# Fitting a nanobody to the helical face of an Erwiniaceae lysozyme

The nanobody covers a mostly helical surface of this Erwiniaceae lysozyme, where aromatic and aliphatic side chains lie among charged ones. All three binder CDRs and part of the framework touch it. Every structure and outcome here comes from computation, not experiment.

Target sequence: MGYGYLIRNASEFEEYKNGISVTQADSLFRKVLVMYENAVKKFVKVNLTQSQFDALTILCYNIGIGNDSRGFGGSTVVKIINGESTGNLDSAWKAWNKSQGSVSSGLMKRRETELKIYYKADYTRL

Starting nanobody: QVQLQESGGGLVQPGGSLRLSCIASGRTFSIFAMGWFRQVPGKERTFVSGIEMAHGDAYYVNSVKGRFTISRDRAKNTVYLQMNSLKPEDTAVYYCAALLILSETFYWGQGTQVTVSS

Backbone model:
Amino acid sequence: MGYGYLIRNASEFEEYKNGISVTQADSLFRKVLVMYENAVKKFVKVNLTQSQFDALTILCYNIGIGNDSRGFGGSTVVKIINGESTGNLDSAWKAWNKSQGSVSSGLMKRRETELKIYYKADYTRL
Amino acid sequence: QVQLQESGGGLVQPGGSLRLSCIASGRTFSIFAMGWFRQVPGKERTFVSGIEMAHGDAYYVNSVKGRFTISRDRAKNTVYLQMNSLKPEDTAVYYCAALLILSETFYWGQGTQVTVSS
Repeated sequence: MGYGYLIRNASEFEEYKNGISVTQADSLFRKVLVMYENAVKKFVKVNLTQSQFDALTILCYNIGIGNDSRGFGGSTVVKIINGESTGNLDSAWKAWNKSQGSVSSGLMKRRETELKIYYKADYTRL
Repeated sequence: QVQLQESGGGLVQPGGSLRLSCIASGRTFSIFAMGWFRQVPGKERTFVSGIEMAHGDAYYVNSVKGRFTISRDRAKNTVYLQMNSLKPEDTAVYYCAALLILSETFYWGQGTQVTVSS
């Protein structure tokens, strides 16, 4: 579902025969981003601060929307936040750290940064 | 909050190639997409190509598809535009742009001139 929408959005850029203005490009990229924001709103059933919402949107974009059993929607992160599972949120978040089957130091750094935003509203990088 | 630095512009003959690079620095964590716009004197800036930094999904305006290829290096916060089969119509100032998840507007580089001429 989510992947098909991304492919369809890419084709939409190509349909502009007379070029794409800055305003049009902003609108087109905004459609893609809104999909991830809406996924957070759909799967997270508790109130979020702005920084918590932002951190989860970034995570959702990075790991994919999924559904109730896969990706962001099926994640232990979402279950813990919703009170549907017990466990350490930090550990569940950091478990999304693999690229091509191997732990990625780049992904670990991203998860750590997202958690700083989530807990501290700290939008700075190290 | 984000600074963008382009490189790789220049003068090239019709049919030739150039590779543009753009590196992002500053608060780059939440960059959702990066890409390229171009502007000729007297006209508004228009979209050329963009790429989502996390997944690498690429987007092109119709007039450059098949000739230009965008790519990124997430570790370096860098985007590249390989421009092949260049035409005089591609002559413009090319601006790197970045869209952050949290912003409602593009961040812009200073621009790099591409001139396709005999």

Numbering is sequential along each chain, with no antibody scheme. Each step makes replacements in the parent, the best binder so far, and is compared with it.

## CDR3 and its neighboring loops

Step 1, L99->F in CDR3, is computed to be favorable and becomes the parent. Leucine touches target F29, while phenylalanine also reaches target D26. The larger ring probably covers this helix more fully.

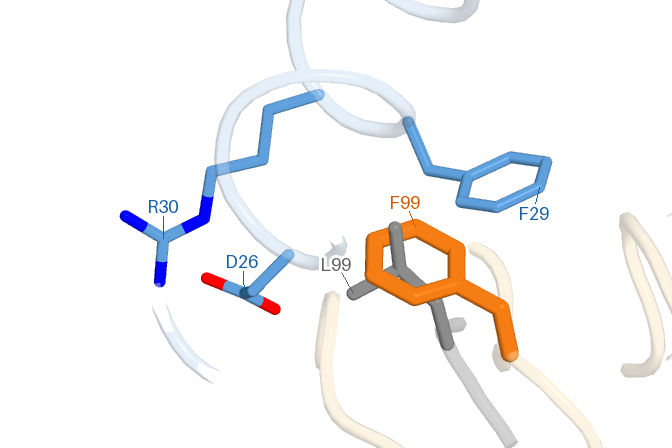
L99->F beside target D26, F29 and R30, with the old side chain gray, the new one orange and target residues blue. Throughout, dashed lines are the polar contacts of just the one model drawn; the text counts only contacts that most of the models share.

Step 2, F29->P + E104->G, is computed to be unfavorable. In CDR1, proline keeps target T113 but loses the ring's contacts with target R110 and L126. In CDR3, glycine trades a salt bridge to target R30 for a backbone hydrogen bond. Either loss could matter.

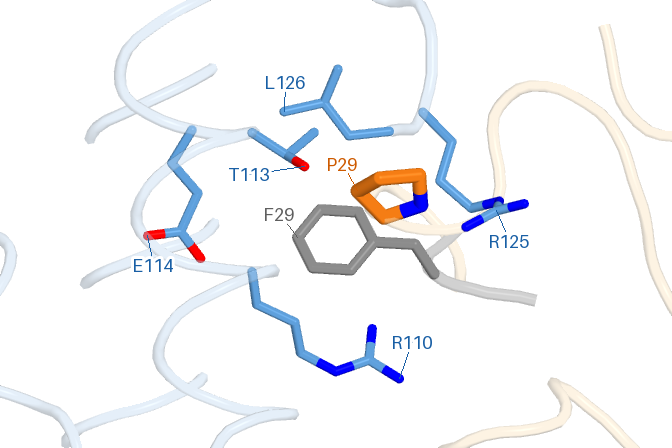
Binder F29->P near target R110, T113 and L126.

For step 3, Y59->E in CDR2, the computed result is unfavorable. Tyrosine lies against target N9, A10, F13 and F29, whereas glutamate retains only A10. A charged group seems a poor substitute beside those aromatic rings.

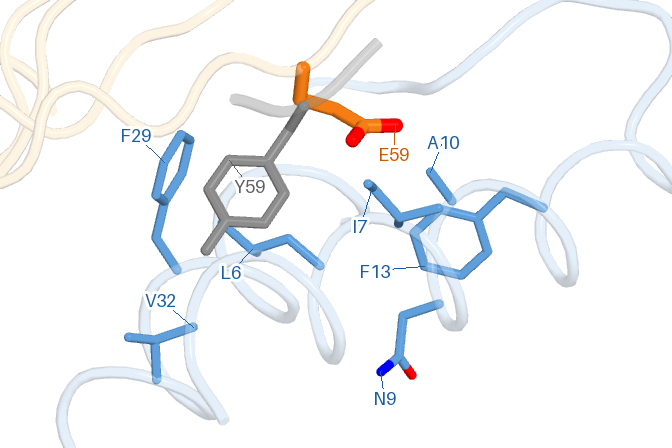
Y59->E with target N9, A10, F13 and F29.

Step 4 combines D57->V + Y59->M in CDR2 and is computed to be unfavorable. Valine adds contact with target Y3, and methionine keeps most of tyrosine's partners. Binder E52 loses its hydrogen bond to target Y36, though, so extra nonpolar contact may not repay disturbances nearby.

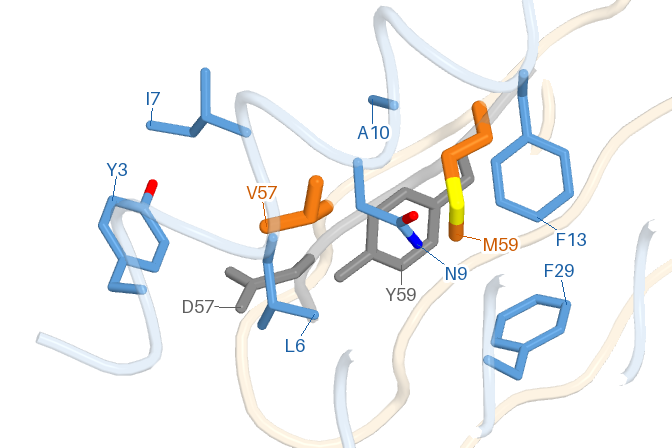
D57->V + Y59->M near target Y3, L6, F13 and F29.

In step 5, F99->L + I101->V is computed to be unfavorable. Valine keeps isoleucine's partners, target L33 and I58, while leucine gives up target D26. Undoing step 1 plausibly contributes, and valine's own effect is unknown.

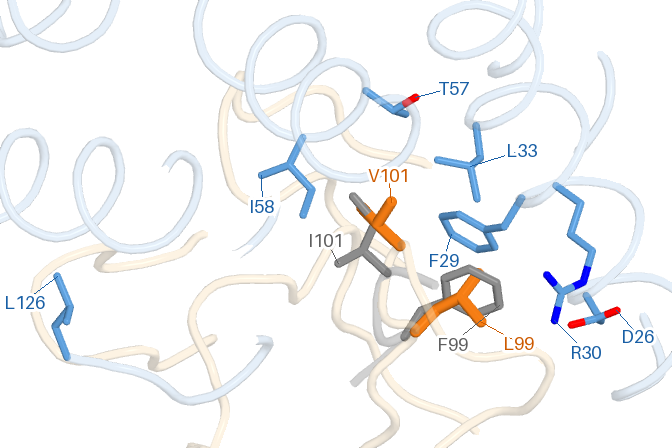
F99->L + I101->V with target D26, F29, L33 and I58.

Step 6, F99->A, has an unfavorable computed effect. Alanine leaves target D26 and F29 and only grazes R30, although neighboring CDR3 backbone gains hydrogen bonds to that arginine. With leucine also trailing phenylalanine, this site appears to reward a broad side chain.

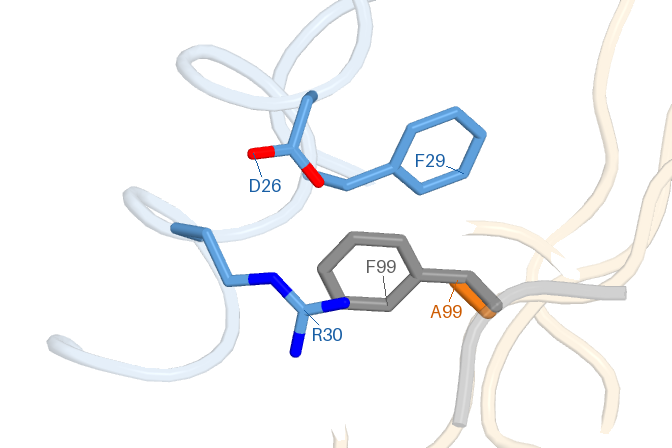
F99->A beside target D26, F29 and R30.

Y59->F + I101->L, step 7, is computed to be unfavorable. Without its hydroxyl, binder residue 59 exchanges target N9 and A10 for L6, while the new leucine adds target Y61. The hydroxyl may help seat the ring, but this pair cannot establish that.

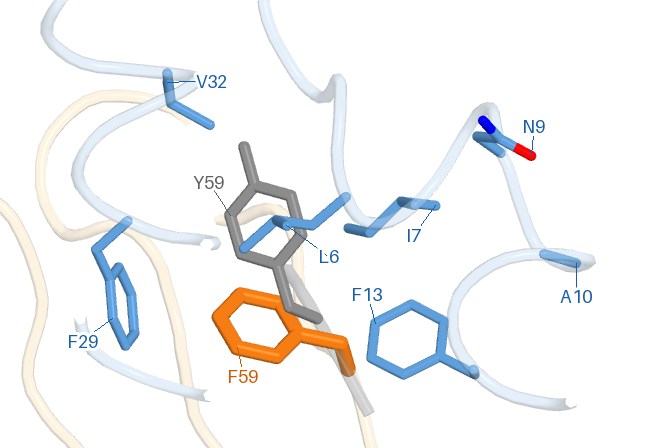
Y59->F among target L6, N9, A10 and F13.

## Around target Y61 and the D26 helix

Step 8, I31->T + F32->L in CDR1, is computed to be favorable, and both replacements carry forward. Threonine brushes target Y61, where isoleucine had no stable contact. Leucine drops target Y36 but keeps V32, L33 and Y61. Binder I101 and L102 gain target Y61 and I58 respectively, suggesting that a slimmer CDR1 lets CDR3 settle closer.

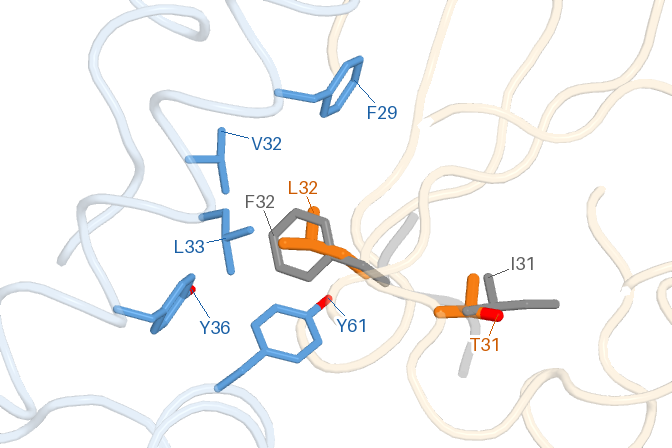
I31->T + F32->L near target V32, L33, Y36 and Y61.

At step 9, F106->H in CDR3 is computed to be strongly unfavorable. Histidine hydrogen-bonds to target D26 but loses phenylalanine's contacts with target A25 and F29. The polar bond apparently cannot replace that hydrophobic cover.

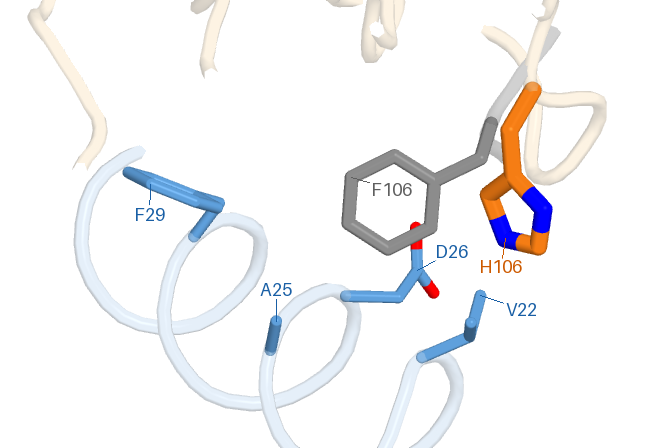
F106->H beside target A25, D26 and F29.

Step 10 brings M53->W + H55->R + E104->A, which is computed to be favorable and makes the new parent. In CDR2, arginine keeps histidine's hydrogen bond to the target Y61 backbone and adds bonds to target Y36 and the N62 backbone. Tryptophan simply preserves a backbone bond to target Y61. Alanine sacrifices the salt bridge with target R30 but removes a negative charge near target E37. Longer reach and reduced repulsion could both help, though neither is isolated.

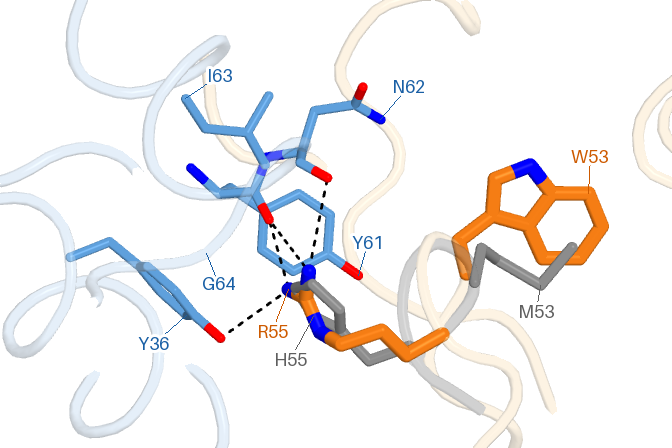
M53->W + H55->R with target Y36, Y61 and N62.

The computed outcome of step 11, T31->Y + R55->N + A104->Y, is strongly unfavorable. Binder Y104 gains packing against target R30 and L33 and a hydrogen bond to E37, while residue 31 still only skims target Y61. The shorter asparagine loses all of arginine's bonds, which may outweigh those gains.

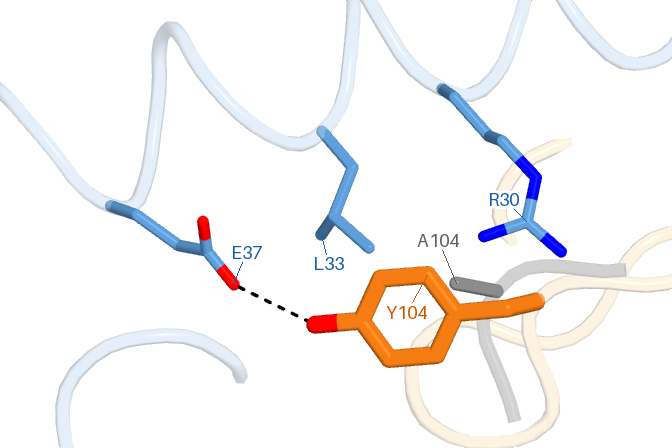
A104->Y beside target R30, L33 and E37.

## The CDR1 footprint

Step 12, binder F29->Q, is computed to be unfavorable. Glutamine retains target L126 and R110, including the backbone hydrogen bond, but loses target I58, T113 and E114. The flat ring probably bridges these helices better than a flexible polar chain.

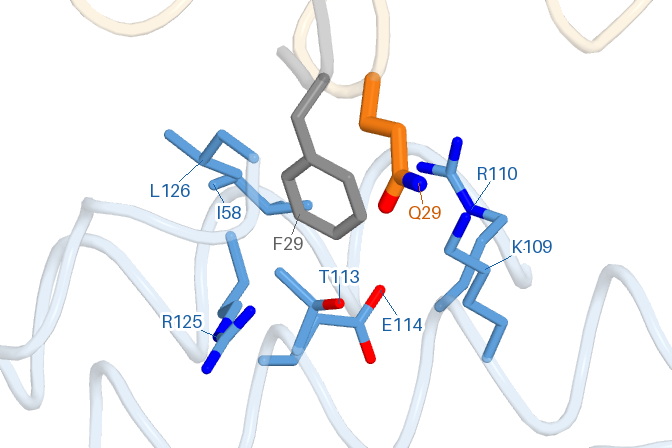
Binder F29->Q among target I58, R110, T113 and E114.

With L32->A, step 13 is computed to be unfavorable. Alanine keeps target Y61 and picks up Y3, but no longer reaches target F29, V32 or L33. It likely leaves this hydrophobic patch underfilled.

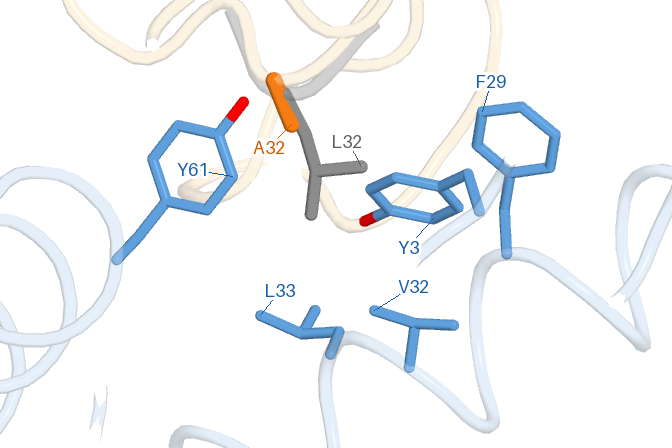
L32->A with target Y3, F29, V32, L33 and Y61.

Step 14, R27->E + R55->L + A104->W, is computed to be strongly unfavorable. The complex cannot be modelled reliably, so there are no new contacts to explain the result. In the parent, binder R27 hydrogen-bonds to the target Y123 backbone and R55 bonds around target Y61. Neither substitute side chain can donate such bonds.

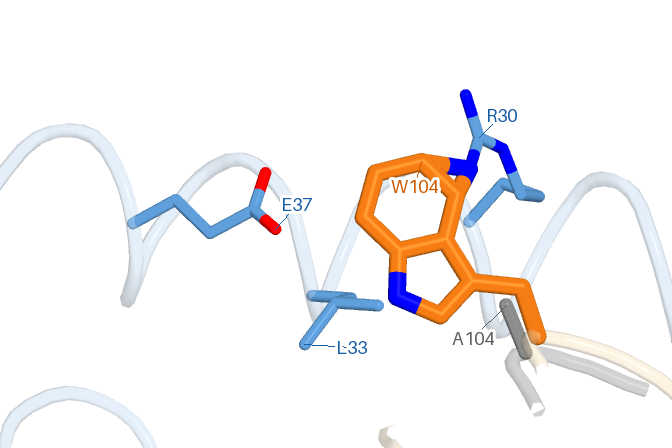
A104->W near target R30, L33 and E37.

## CDR3 and the flanking contacts

For step 15, D57->K + Y59->W + F106->S, the computed effect is unfavorable. Binder Y59, which in this parent rests on target I7 and R8, gives way to a tryptophan that touches target F13 and F29 and bonds to the R8 backbone. Lysine and serine find no lasting partner. Given step 9, losing the F106 ring is a plausible cost.

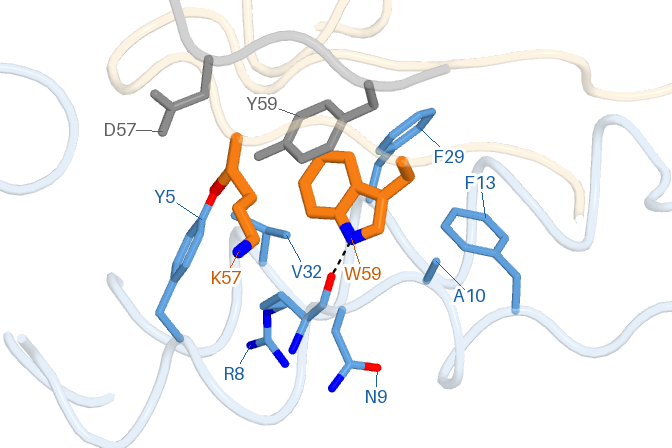
D57->K + Y59->W near target R8, F13 and F29.

T28->V + A104->W + T105->S, step 16, is computed to be strongly unfavorable. Tryptophan adds packing against target R30 and L33, but serine loses threonine's hydrogen bond to target D26, and valine loses a faint contact with target L126. Bulk at binder position 104 may shift the loops, though the causes cannot be separated.

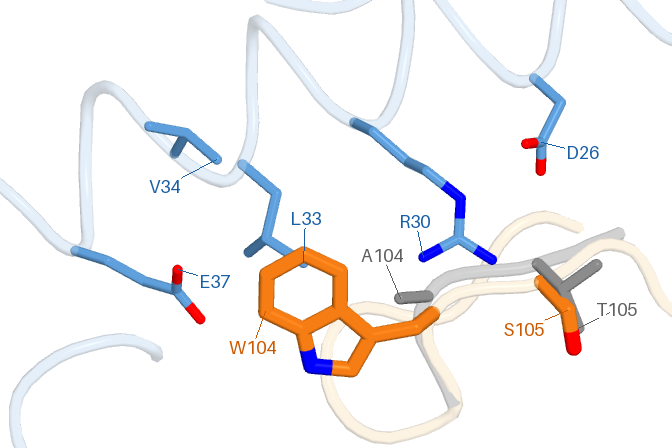
A104->W + T105->S beside target D26, R30 and L33.

Step 17, T31->R + I101->L + L102->H, gives a strongly unfavorable computed result. Binder residue 31 gains a backbone bond to target Y61, and residue 101 swaps target I58 for T57. Histidine keeps only target L126, losing D54, I58 and Y123. A polar ring may fit poorly where leucine sat.

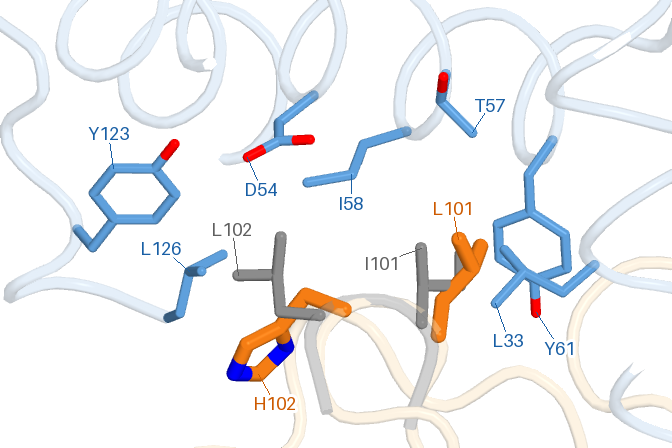
I101->L + L102->H with target D54, I58, Y123 and L126.

In step 18, L32->T + A104->P is computed to be unfavorable. Threonine hydrogen-bonds to target Y3 but gives up target F29, V32 and L33, as alanine did. Proline's added contact with target R30 and L33 apparently does not compensate.

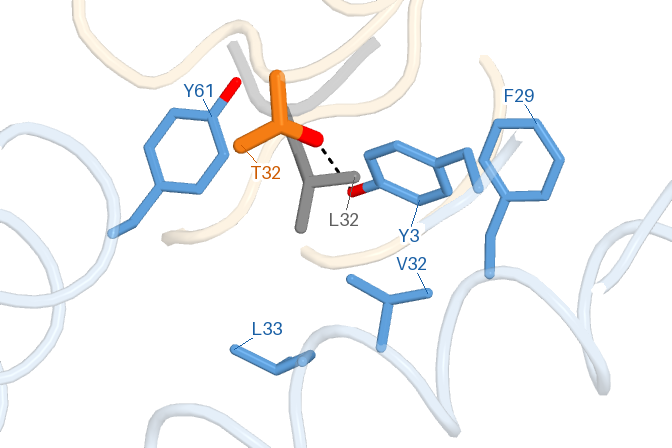
L32->T among target Y3, F29, V32, L33 and Y61.

## The whole interface

The best design comes from step 10 and carries I31->T + F32->L + M53->W + H55->R + L99->F + E104->A. It is computed to be far more favorable than the start, with a confidently predicted interface.

Final sequence: QVQLQESGGGLVQPGGSLRLSCIASGRTFSTLAMGWFRQVPGKERTFVSGIEWARGDAYYVNSVKGRFTISRDRAKNTVYLQMNSLKPEDTAVYYCAAFLILSATFYWGQGTQVTVSS

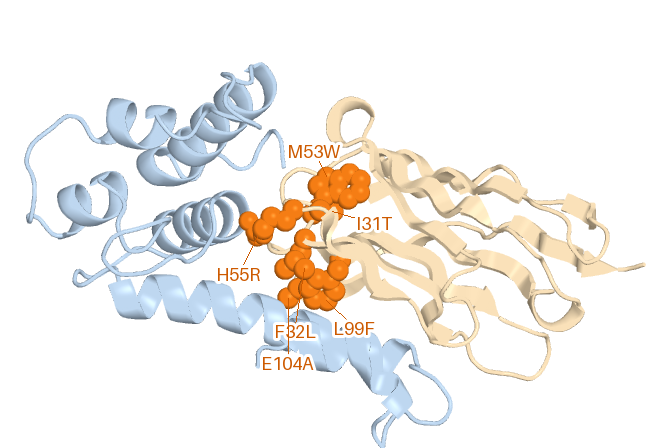
The final complex, with the target pale blue, the binder pale orange and side chains that differ from the start as orange spheres.

The predictions favor hydrophobic cover of the target helix running from A25 to L33, with phenylalanines at binder positions 99 and 106 and leucine at 32. Around target I58, they favor keeping binder F29, I101 and L102, although the latter two change only in combinations. Tyrosine remains the preferred residue at binder position 59.

Among polar contacts, the favored design has a long hydrogen-bond donor at binder position 55, keeps binder R27 and T105, and places a small neutral residue at 104 near target E37. All of these preferences rest on combined replacements.

The predictions argue against shrinking the hydrophobic anchors to alanine or making them polar, even when a new hydrogen bond appears, and more tentatively against bulky aromatics at binder position 104.